Target, a DUF1508 domain-containing protein from Candidatus Yanofskybacteria: MKKILNVKTKYGSFNCIFESEKDIGGYSVEAKNVQGAVSWGKNINEAKRMIVEAVEGAIEAKAIFRIQ

Starting antibody Fv: VH: QVQLPESGPRLVKPSETLSLTCSVSGESITKGRYSWTWIRQHPGKGLEWIGNIYKGGHTFYSPSLKTRLTISIDTSKNQFYLRLNSATAADTAVYYCARGLDNDYDVPGQLSGLGVWGQGTTVTVSS VL: DIVMTQSPLSLPVTPGEPASISCRSSQSLLDDDGSTLLDWYLQKPGQSPQLLIYLASKRASGVPDRFSGSGSGTYFTLKISRVEAEDVGVYYCMQTFQSPDTFGQGTKVEIK

Backbone model:
């Protein structure tokens, strides 16, 4: 199963690709247009929570790097 | 029949690392899509979820323990592990390992939950 | 974190009588497929916990049909239609909707 959901973060909303993992179970998730924002969750809710953290972390890392 | 014996030192000194092993017998740890879970119970208290690991290496930790906690898996030994650094007396508890099965959207109503538990091992953190 | 609150915390019973335990969650446990991600466990004296109910209402293998679970959203109930002496122990609800998984405080069921 593969689906695209819009996921809200404190830095805006992002389209994320959710894909069920046949062998290990759960869902892999990747945020479109945010380099390195990928995660996994045991269910869709967890995958949403995990990708929010990954997106926010990726954006914050870029902001810190640019300041320094 | 799947069994989950816990093992490790029963006495741990403060500031040392609490290390436990859960040995999975009766099936391969790579079979199915299970979570491999650690739970503890302080003396006279209720159950506390510590964290879990999936065969793909994904881990989830209780926020209160996260900075000291490592859960790992060795599929070749059919075992998974708990390491809790910088132990204190507050870590004294019975520790359980458990096998969990998450809800599967493709098989509505299929068995889920922590269906298999180890017998528990008491760890005392004391001087 | 999702907080799970059980009531009552202590439940003295007479064998043959019904018993009811409630559990409330601080947010909905409803998953995208319409499943309610709530389990019930029993820890008999001196034993490891055992799964009784999963998905709020499904009995685990080997669990007698005098045990039933119900509820949705944020309020859940475990019922024992006629308590037997072997049913004594501590009952826990647990949510698995989001990590960290969390248990209620436990309800101690004992013969009065």
């Amino acid at each position: 199963m593969k689906k695209i959901l819009n996921v809200k973060t404190k830095y805006g909303s992002f389209n994320c690709i959710f894909e069920s993992e046949k062998d290990i179970g759960g869902y892999s998730v990747e945020a479109k247009n945010v380099q390195g924002a990928v995660s996994w969750g045991k269910n869709i809710n967890e995958a949403k929570r995990m990708i929010v953290e990954a997106v926010e972390g990726a954006i914050e890392a870029k902001a810190i790097f640019r300041i320094q | 029949q799947v069994q989950l014996p816990e093992s490790g030192p029963r006495l741990v000194k403060p500031s040392e690392t609490l290390s436990l092993t859960c040995s999975v017998s009766g099936e391969s740890i790579t079979k199915g899509r299970y979570s491999w879970t650690w739970i503890r119970q302080h003396p006279g208290k209720g159950l506390e979820w510590i964290g879990n690991i999936y065969k793909g290496g994904h881990t989830f930790y209780s926020p209160s323990l996260k900075t000291r906690l490592t859960i790992s898996i060795d599929t070749s030994k059919n075992q998974f592990y708990l390491r809790l650094n910088s132990a204190t007396a507050a870590d004294t508890a019975v520790y359980y390992c458990a096998r969990g099965l998450d809800n599967d959207y493709d098989v509505p109503g299929q068995l889920s939950g922590l269906g298999v538990w180890g017998q528990g091992t008491t760890v005392t953190v004391s001087s | 974190d999702i907080v799970m609150t059980q009531s009552p915390l202590s439940l003295p019973v007479t064998p043959g009588e019904p018993a009811s335990i409630s559990c409330r969650s601080s947010q909905s446990l409803l998953d995208d497929d319409g499943s309610t991600l709530l389990d019930w466990y029993l820890q008999k004296p001196g034993q490891s916990p055992q799964l009784l109910i999963y998905l709020a209402s499904k009995r685990a293998s080997g669990v007698p049909d005098r045990f039933s679970g119900s509820g949705s959203g944020t309020y859940f109930t475990l019922k024992i239609s006629r308590v037997e002496a072997e049913d004594v122990g501590v009952y826990y609800c647990m949510q698995t909707f989001q990590s960290p998984d969390t248990f209620g405080q436990g309800t101690k069921v004992e013969i009065k």

Numbering runs sequentially along each chain. Antibody residues are marked HC (heavy chain) or LC (light chain), and unmarked residues are the target's.

The site spanned the loop around Asp23 and Ile24, strand residues Tyr27 and Trp40, and the turn through Lys42 and Asn43 into a helix beginning at Ile44. Every structure and outcome here was computed, so statements about binding are a model's predictions, not measurements.

## Round 1: HC H58Y

With HC H58Y in CDR-H2, the antibody was predicted to bind more weakly. HC His58 had packed against Trp40, and the tyrosine variant could not be placed with confidence. The larger ring may have fitted poorly there. The starting design remained the parent.

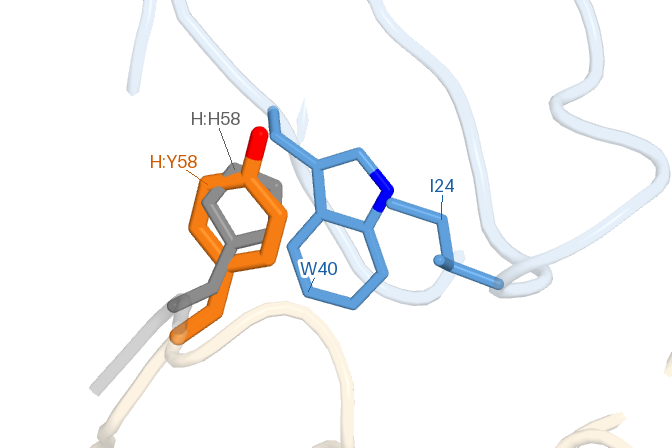
HC H58Y near Ile24 and Trp40, with the old side chain gray, the new one orange and target residues blue. Here and below, any dashes link polar atoms that lie close in one sampled model; the text goes by what most predictions agree on, which may be fewer bonds.

## Round 2: HC F60Y

HC F60Y, also in CDR-H2, was superior by the score and became the parent. The phenylalanine had rested on Trp40, Glu46 and Met50. Tyrosine packed on Trp40, Lys42 and Glu46 and hydrogen-bonded to the Lys42 backbone. Its hydroxyl probably added a polar anchor while the ring kept packing, although contacts also shifted elsewhere, including new bonds to the Met1 and Ile44 backbones.

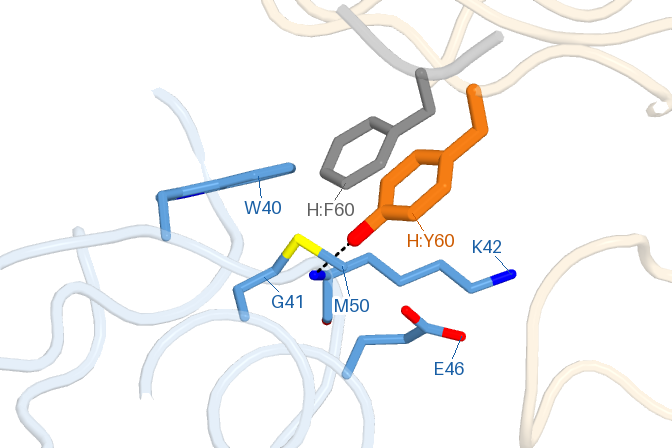
HC F60Y with Trp40, Lys42, Glu46 and Met50.

## Round 3: HC D102S, LC D33E, LC L37V

Combining HC D102S in CDR-H3 with LC D33E and L37V in CDR-L1 gave much weaker predicted binding. LC Asp33 had packed on Ile44, whereas glutamate only grazed Lys3, and the shorter LC Val37 lost leucine's contact with Asn43. HC position 102 was marginal either way. LC Asp31 also let go of Ile44, suggesting a loosened CDR-L1, though no single mutation could be blamed.

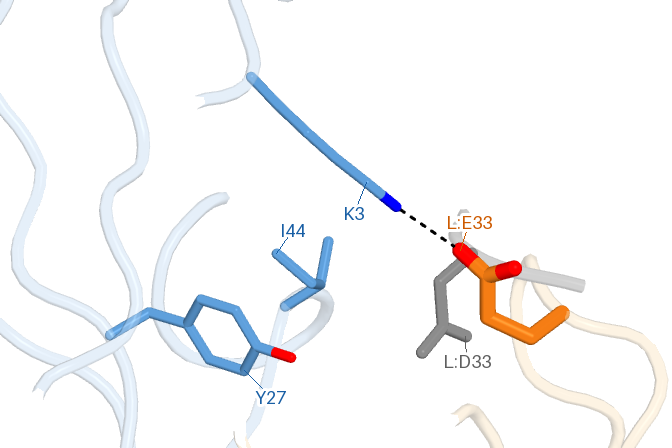
LC D33E with Lys3, Tyr27 and Ile44.

## Round 4: HC R33Q, Y54L, N103S

HC R33Q, Y54L and N103S, one in each heavy-chain CDR, were together far inferior by the score. In the parent, HC Arg33 lay across Lys22, Ile24 and Gly25, HC Tyr54 packed on Trp40, and the HC Asn103 backbone bonded to Tyr27. No reliable pose emerged. Losing an aromatic partner for Trp40 was one plausible cause among several.

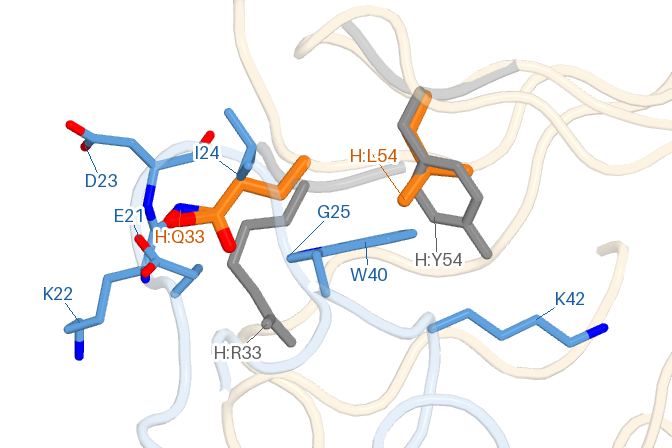
HC R33Q and Y54L with the Glu21 to Gly25 stretch, Trp40 and Lys42.

## Round 5: LC Q98N

LC Q98N in CDR-L3 left predicted binding essentially unchanged, and the parent stayed. The shorter amide still packed on Arg49 but moved its hydrogen bond from Arg49 to Asn45, apparently an even trade.

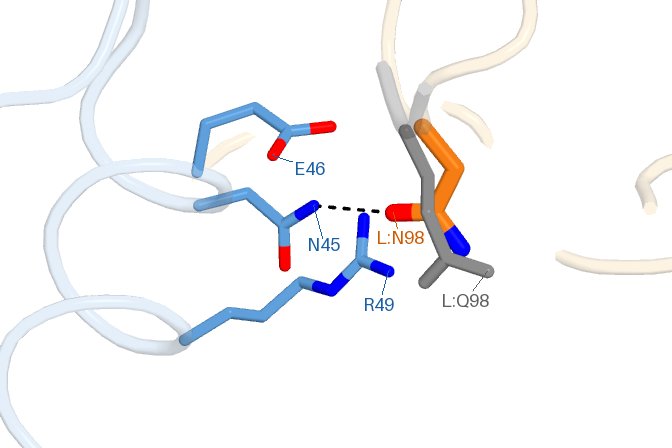
LC Q98N with Asn45, Glu46 and Arg49.

## Round 6: HC Y60N

The HC Y60N variant was predicted to bind far more weakly. Tyrosine had packed on Trp40, Lys42 and Glu46, and with asparagine the model found no convincing arrangement. Since both phenylalanine and tyrosine had fared better, a small polar group seemed unable to replace the ring.

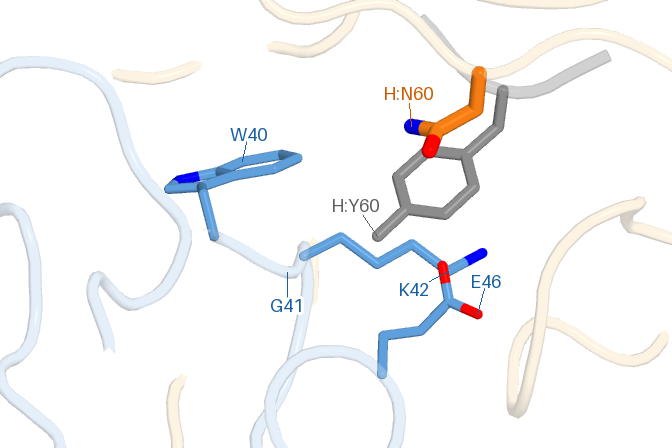
HC Y60N with Trp40, Gly41, Lys42 and Glu46.

## Round 7: HC G32R, HC N103M, LC D101N

HC G32R in CDR-H1, HC N103M and LC D101N in CDR-L3 made a design far inferior by the score. HC Gly32 had only brushed Asp23, HC Asn103 had a backbone bond to Tyr27, and LC Asp101 formed a salt bridge with Lys42. The variant's pose was uncertain. Neutralizing that aspartate or crowding the glycine position could each have contributed.

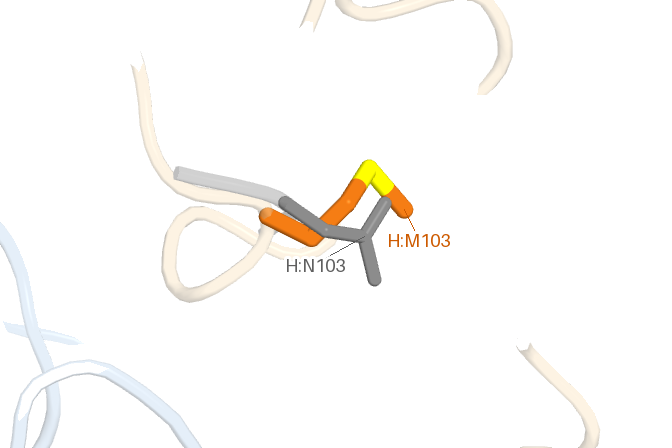
HC N103M laid onto the earlier design's pose, with no target residue close enough to draw.

## Round 8: HC L111M, HC S112N, LC Q98N

Pairing HC L111M and S112N in CDR-H3 with LC Q98N gave tighter predicted binding, and all three were carried forward. LC Asn98 now hydrogen-bonded to both Asn45 and Arg49. Neither HC position touched the target steadily, before or after. Because LC Q98N alone had been neutral, the HC pair probably contributed indirectly, but the contacts did not show how.

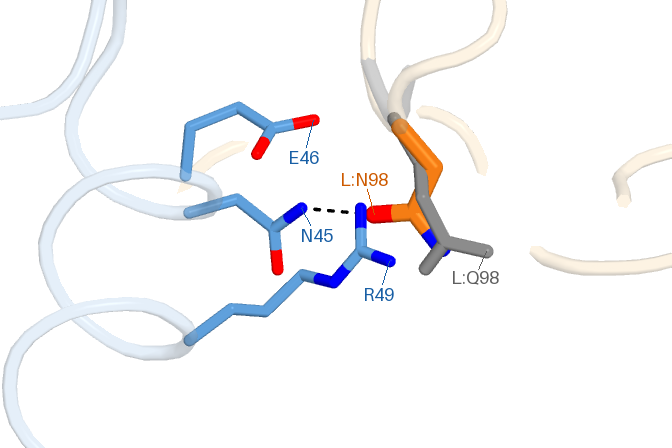
LC Q98N with Asn45, Glu46 and Arg49.

## Round 9: HC G32H, LC D31L, LC T96I

The trio of HC G32H, LC D31L in CDR-L1 and LC T96I in CDR-L3 was predicted to bind much more weakly. HC Gly32 had sat at the edge of Asp23, the LC Thr96 backbone had bonded to Asn43, and LC Asp31 had bonded to the backbones of Ile44 and Asn45. Leucine cannot make such side-chain bonds, but with three changes and no dependable pose, the cause stayed open.

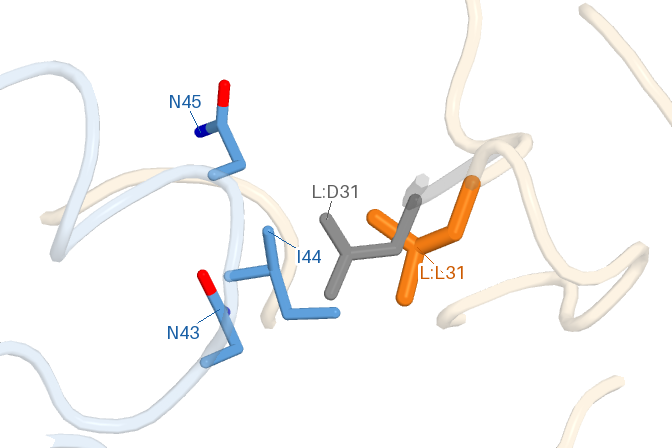
LC D31L laid onto the earlier design's pose, with Asn43, Ile44 and Asn45.

## Round 10: HC H58Y

On the updated parent, HC H58Y was inferior by the score. Tyrosine kept histidine's contact with Trp40 and reached Ile24. However, HC Tyr54 lost Lys42 and HC Asp104 lost a salt bridge with Lys22. As in round 1, the bigger ring may have disturbed the surrounding fit.

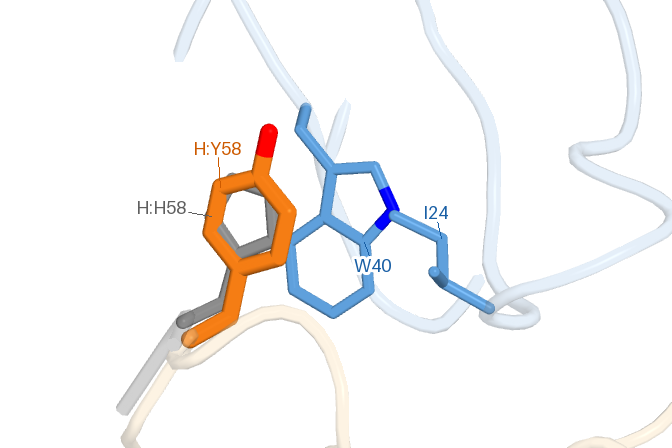
HC H58Y with Ile24 and Trp40.

## Round 11: LC D31E, S99T, D101E

LC D31E, S99T and D101E together weakened predicted binding sharply, and left no trustworthy pose. The original residues had held the Ile44 and Asn45 backbones (LC Asp31), Glu46 and Arg49 (the LC Ser99 backbone), and Lys42 (LC Asp101). Each swap preserved charge while adding a carbon, which suggested tight geometry at one or more of these positions.

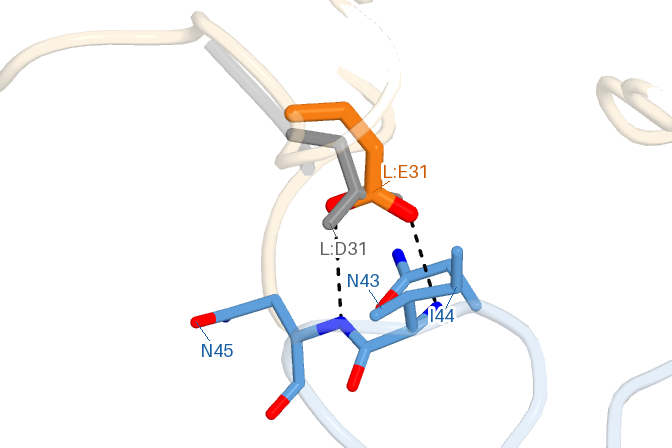
LC D31E with Asn43, Ile44 and Asn45.

## Round 12: HC Y105E

HC Y105E in CDR-H3 was predicted to bind more tightly and became the parent. The tyrosine had packed on Met1, Lys3, Tyr27 and Ile44, with hydrogen bonds to Met1 and Tyr27, yet glutamate made no lasting contact. Instead, the HC Pro108 backbone gained a bond to Tyr27 and HC Arg33 gained one to the Lys22 backbone. HC Asn103 lost its Tyr27 bond and HC Lys55 its salt bridge with Asp23. The loop may have settled better without the ring, though the contacts alone did not explain the gain.

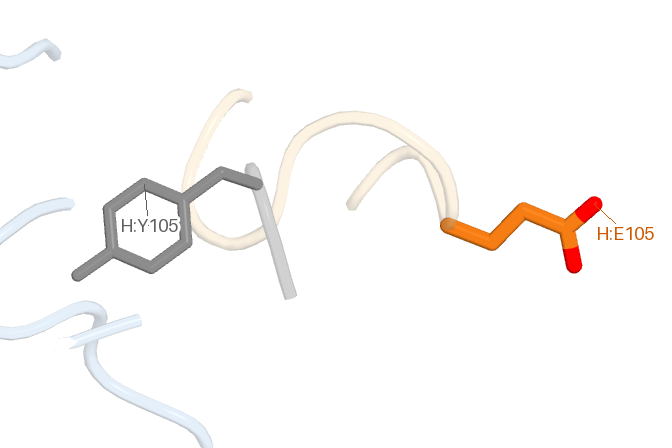
HC Y105E with the old binder laid onto the new pose and no target residue close enough to draw.

## Round 13: HC V107S, P108S, Q110K

Changing CDR-H3 with HC V107S, P108S and Q110K proved inferior by the score. HC position 107 lost a faint touch on Tyr27. HC Ser108 kept the backbone bond to Tyr27 but not proline's packing on Met1. HC Gln110 had both packed on and bonded to Tyr27, which lysine merely skimmed. A looser hold on this strand may have been the shared cost.

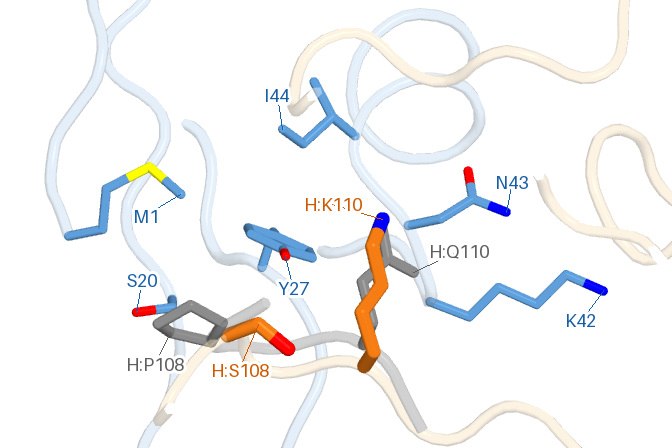
HC Q110K and P108S with Met1, Tyr27, Asn43 and Ile44.

## Round 14: LC D33I

Predicted binding was weaker with LC D33I. Isoleucine still packed on Ile44 and added Met1 and Lys3, but gave up aspartate's hydrogen bond to Tyr27. Bonds from HC Pro108 to Tyr27, HC Gly109 to Gly26 and LC Asp31 to Ile44 also vanished. The extra packing, and a new HC Asn112 bond to Lys42, apparently did not compensate.

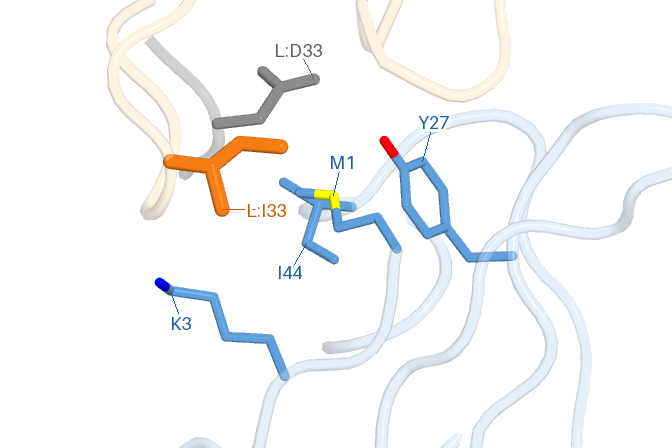
LC D33I with Met1, Lys3, Tyr27 and Ile44.

## Round 15: LC D31T

On its own, LC D31T was far inferior by the score. Threonine hardly reached Ile44 and Asn45, whose backbones aspartate had bonded, and neighboring LC Asp32 shifted from Leu5 and Ile44 to Asn45. Backbone NH groups are exposed at the start of a helix, so aspartate probably served as a cap. That would also fit the combinations containing leucine or glutamate here.

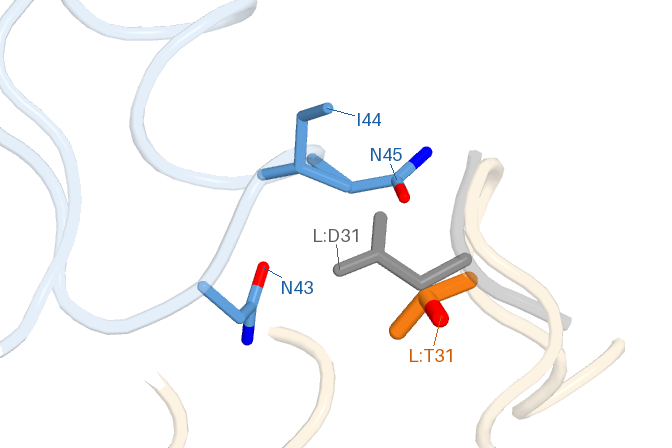
LC D31T with Asn43, Ile44 and Asn45.

## Round 16: HC R33N

HC R33N was about level with the parent by the score and was not kept. Asparagine retained the bond to the Lys22 backbone and the packing on Ile24 and Gly25, losing the Asp23 contact. Arginine's length and charge appeared dispensable.

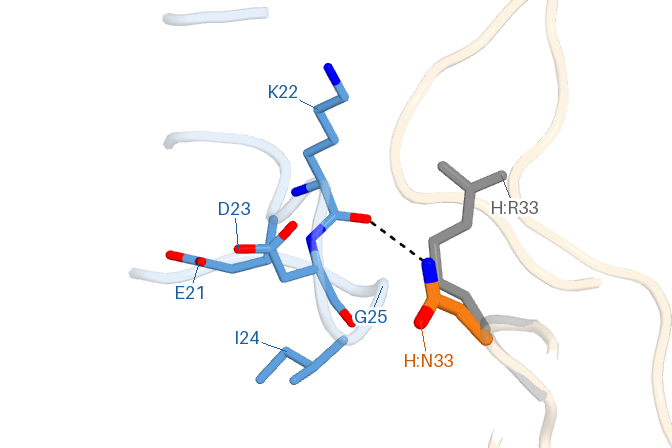
HC R33N with Lys22, Asp23, Ile24 and Gly25.

## Round 17: HC V107P, LC F97R, LC S99K

With HC V107P, LC F97R and LC S99K, the antibody was predicted to bind far more weakly. HC Val107 had been peripheral, but LC Phe97 and Ser99 had made backbone bonds to Asn43, Asn45, Glu46 and Arg49. The variant could not be positioned confidently. New positive charges near Lys42 and Arg49 may have been repelled, or proline may have bent CDR-H3 unfavorably.

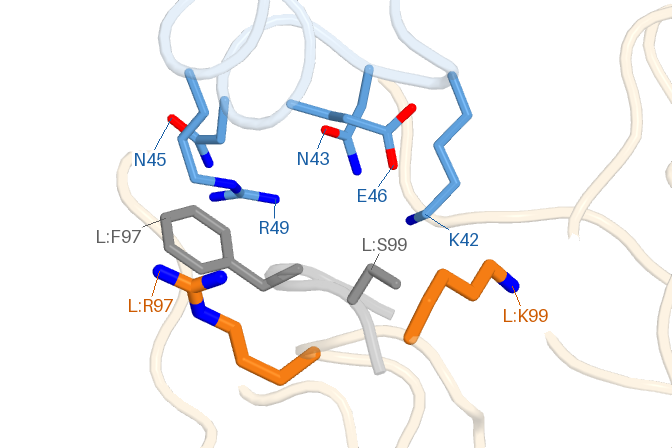
LC F97R and S99K with Lys42, Asn43, Asn45, Glu46 and Arg49.

## The final design and the target's preferences

The best design came from round 12 and carried HC F60Y, Y105E, L111M and S112N with LC Q98N. It was predicted to bind far more tightly than the start, with a confidently modelled interface.

Final sequence: VH: QVQLPESGPRLVKPSETLSLTCSVSGESITKGRYSWTWIRQHPGKGLEWIGNIYKGGHTYYSPSLKTRLTISIDTSKNQFYLRLNSATAADTAVYYCARGLDNDEDVPGQMNGLGVWGQGTTVTVSS VL: DIVMTQSPLSLPVTPGEPASISCRSSQSLLDDDGSTLLDWYLQKPGQSPQLLIYLASKRASGVPDRFSGSGSGTYFTLKISRVEAEDVGVYYCMQTFNSPDTFGQGTKVEIK

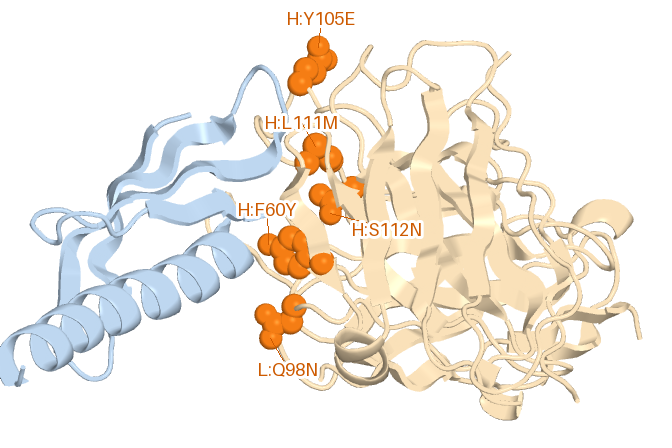
The final complex, with the target pale blue, the binder pale orange and side chains that differ from the start as orange spheres.

The predictions favored rings around Trp40: HC Tyr54, histidine over tyrosine at HC 58, and tyrosine at HC 60, where it also bonded to the Lys42 backbone. At the start of the helix they favored LC Asp31, backed by LC Asp33 bonding to Tyr27. LC Asp101 and Asp32 supplied acidic partners for Lys42 and Lys48.

Backbone bonds carried much of the rest, from LC 96, 97 and 99 to the turn and helix, and from HC 108 to 110 to Gly26 and Tyr27. HC 33 accepted arginine or asparagine, LC 98 accepted either amide, and HC 105 did better as a glutamate without steady contacts than as a well-packed tyrosine.

The clearest changes to avoid were removing the ring at HC 60, enlarging HC 58, and trading the CDR-L1 aspartates for threonine at LC 31 or isoleucine at LC 33. Adding positive charge to CDR-L3 and altering LC Asp101 also looked unfavorable, though both were tested only in combinations.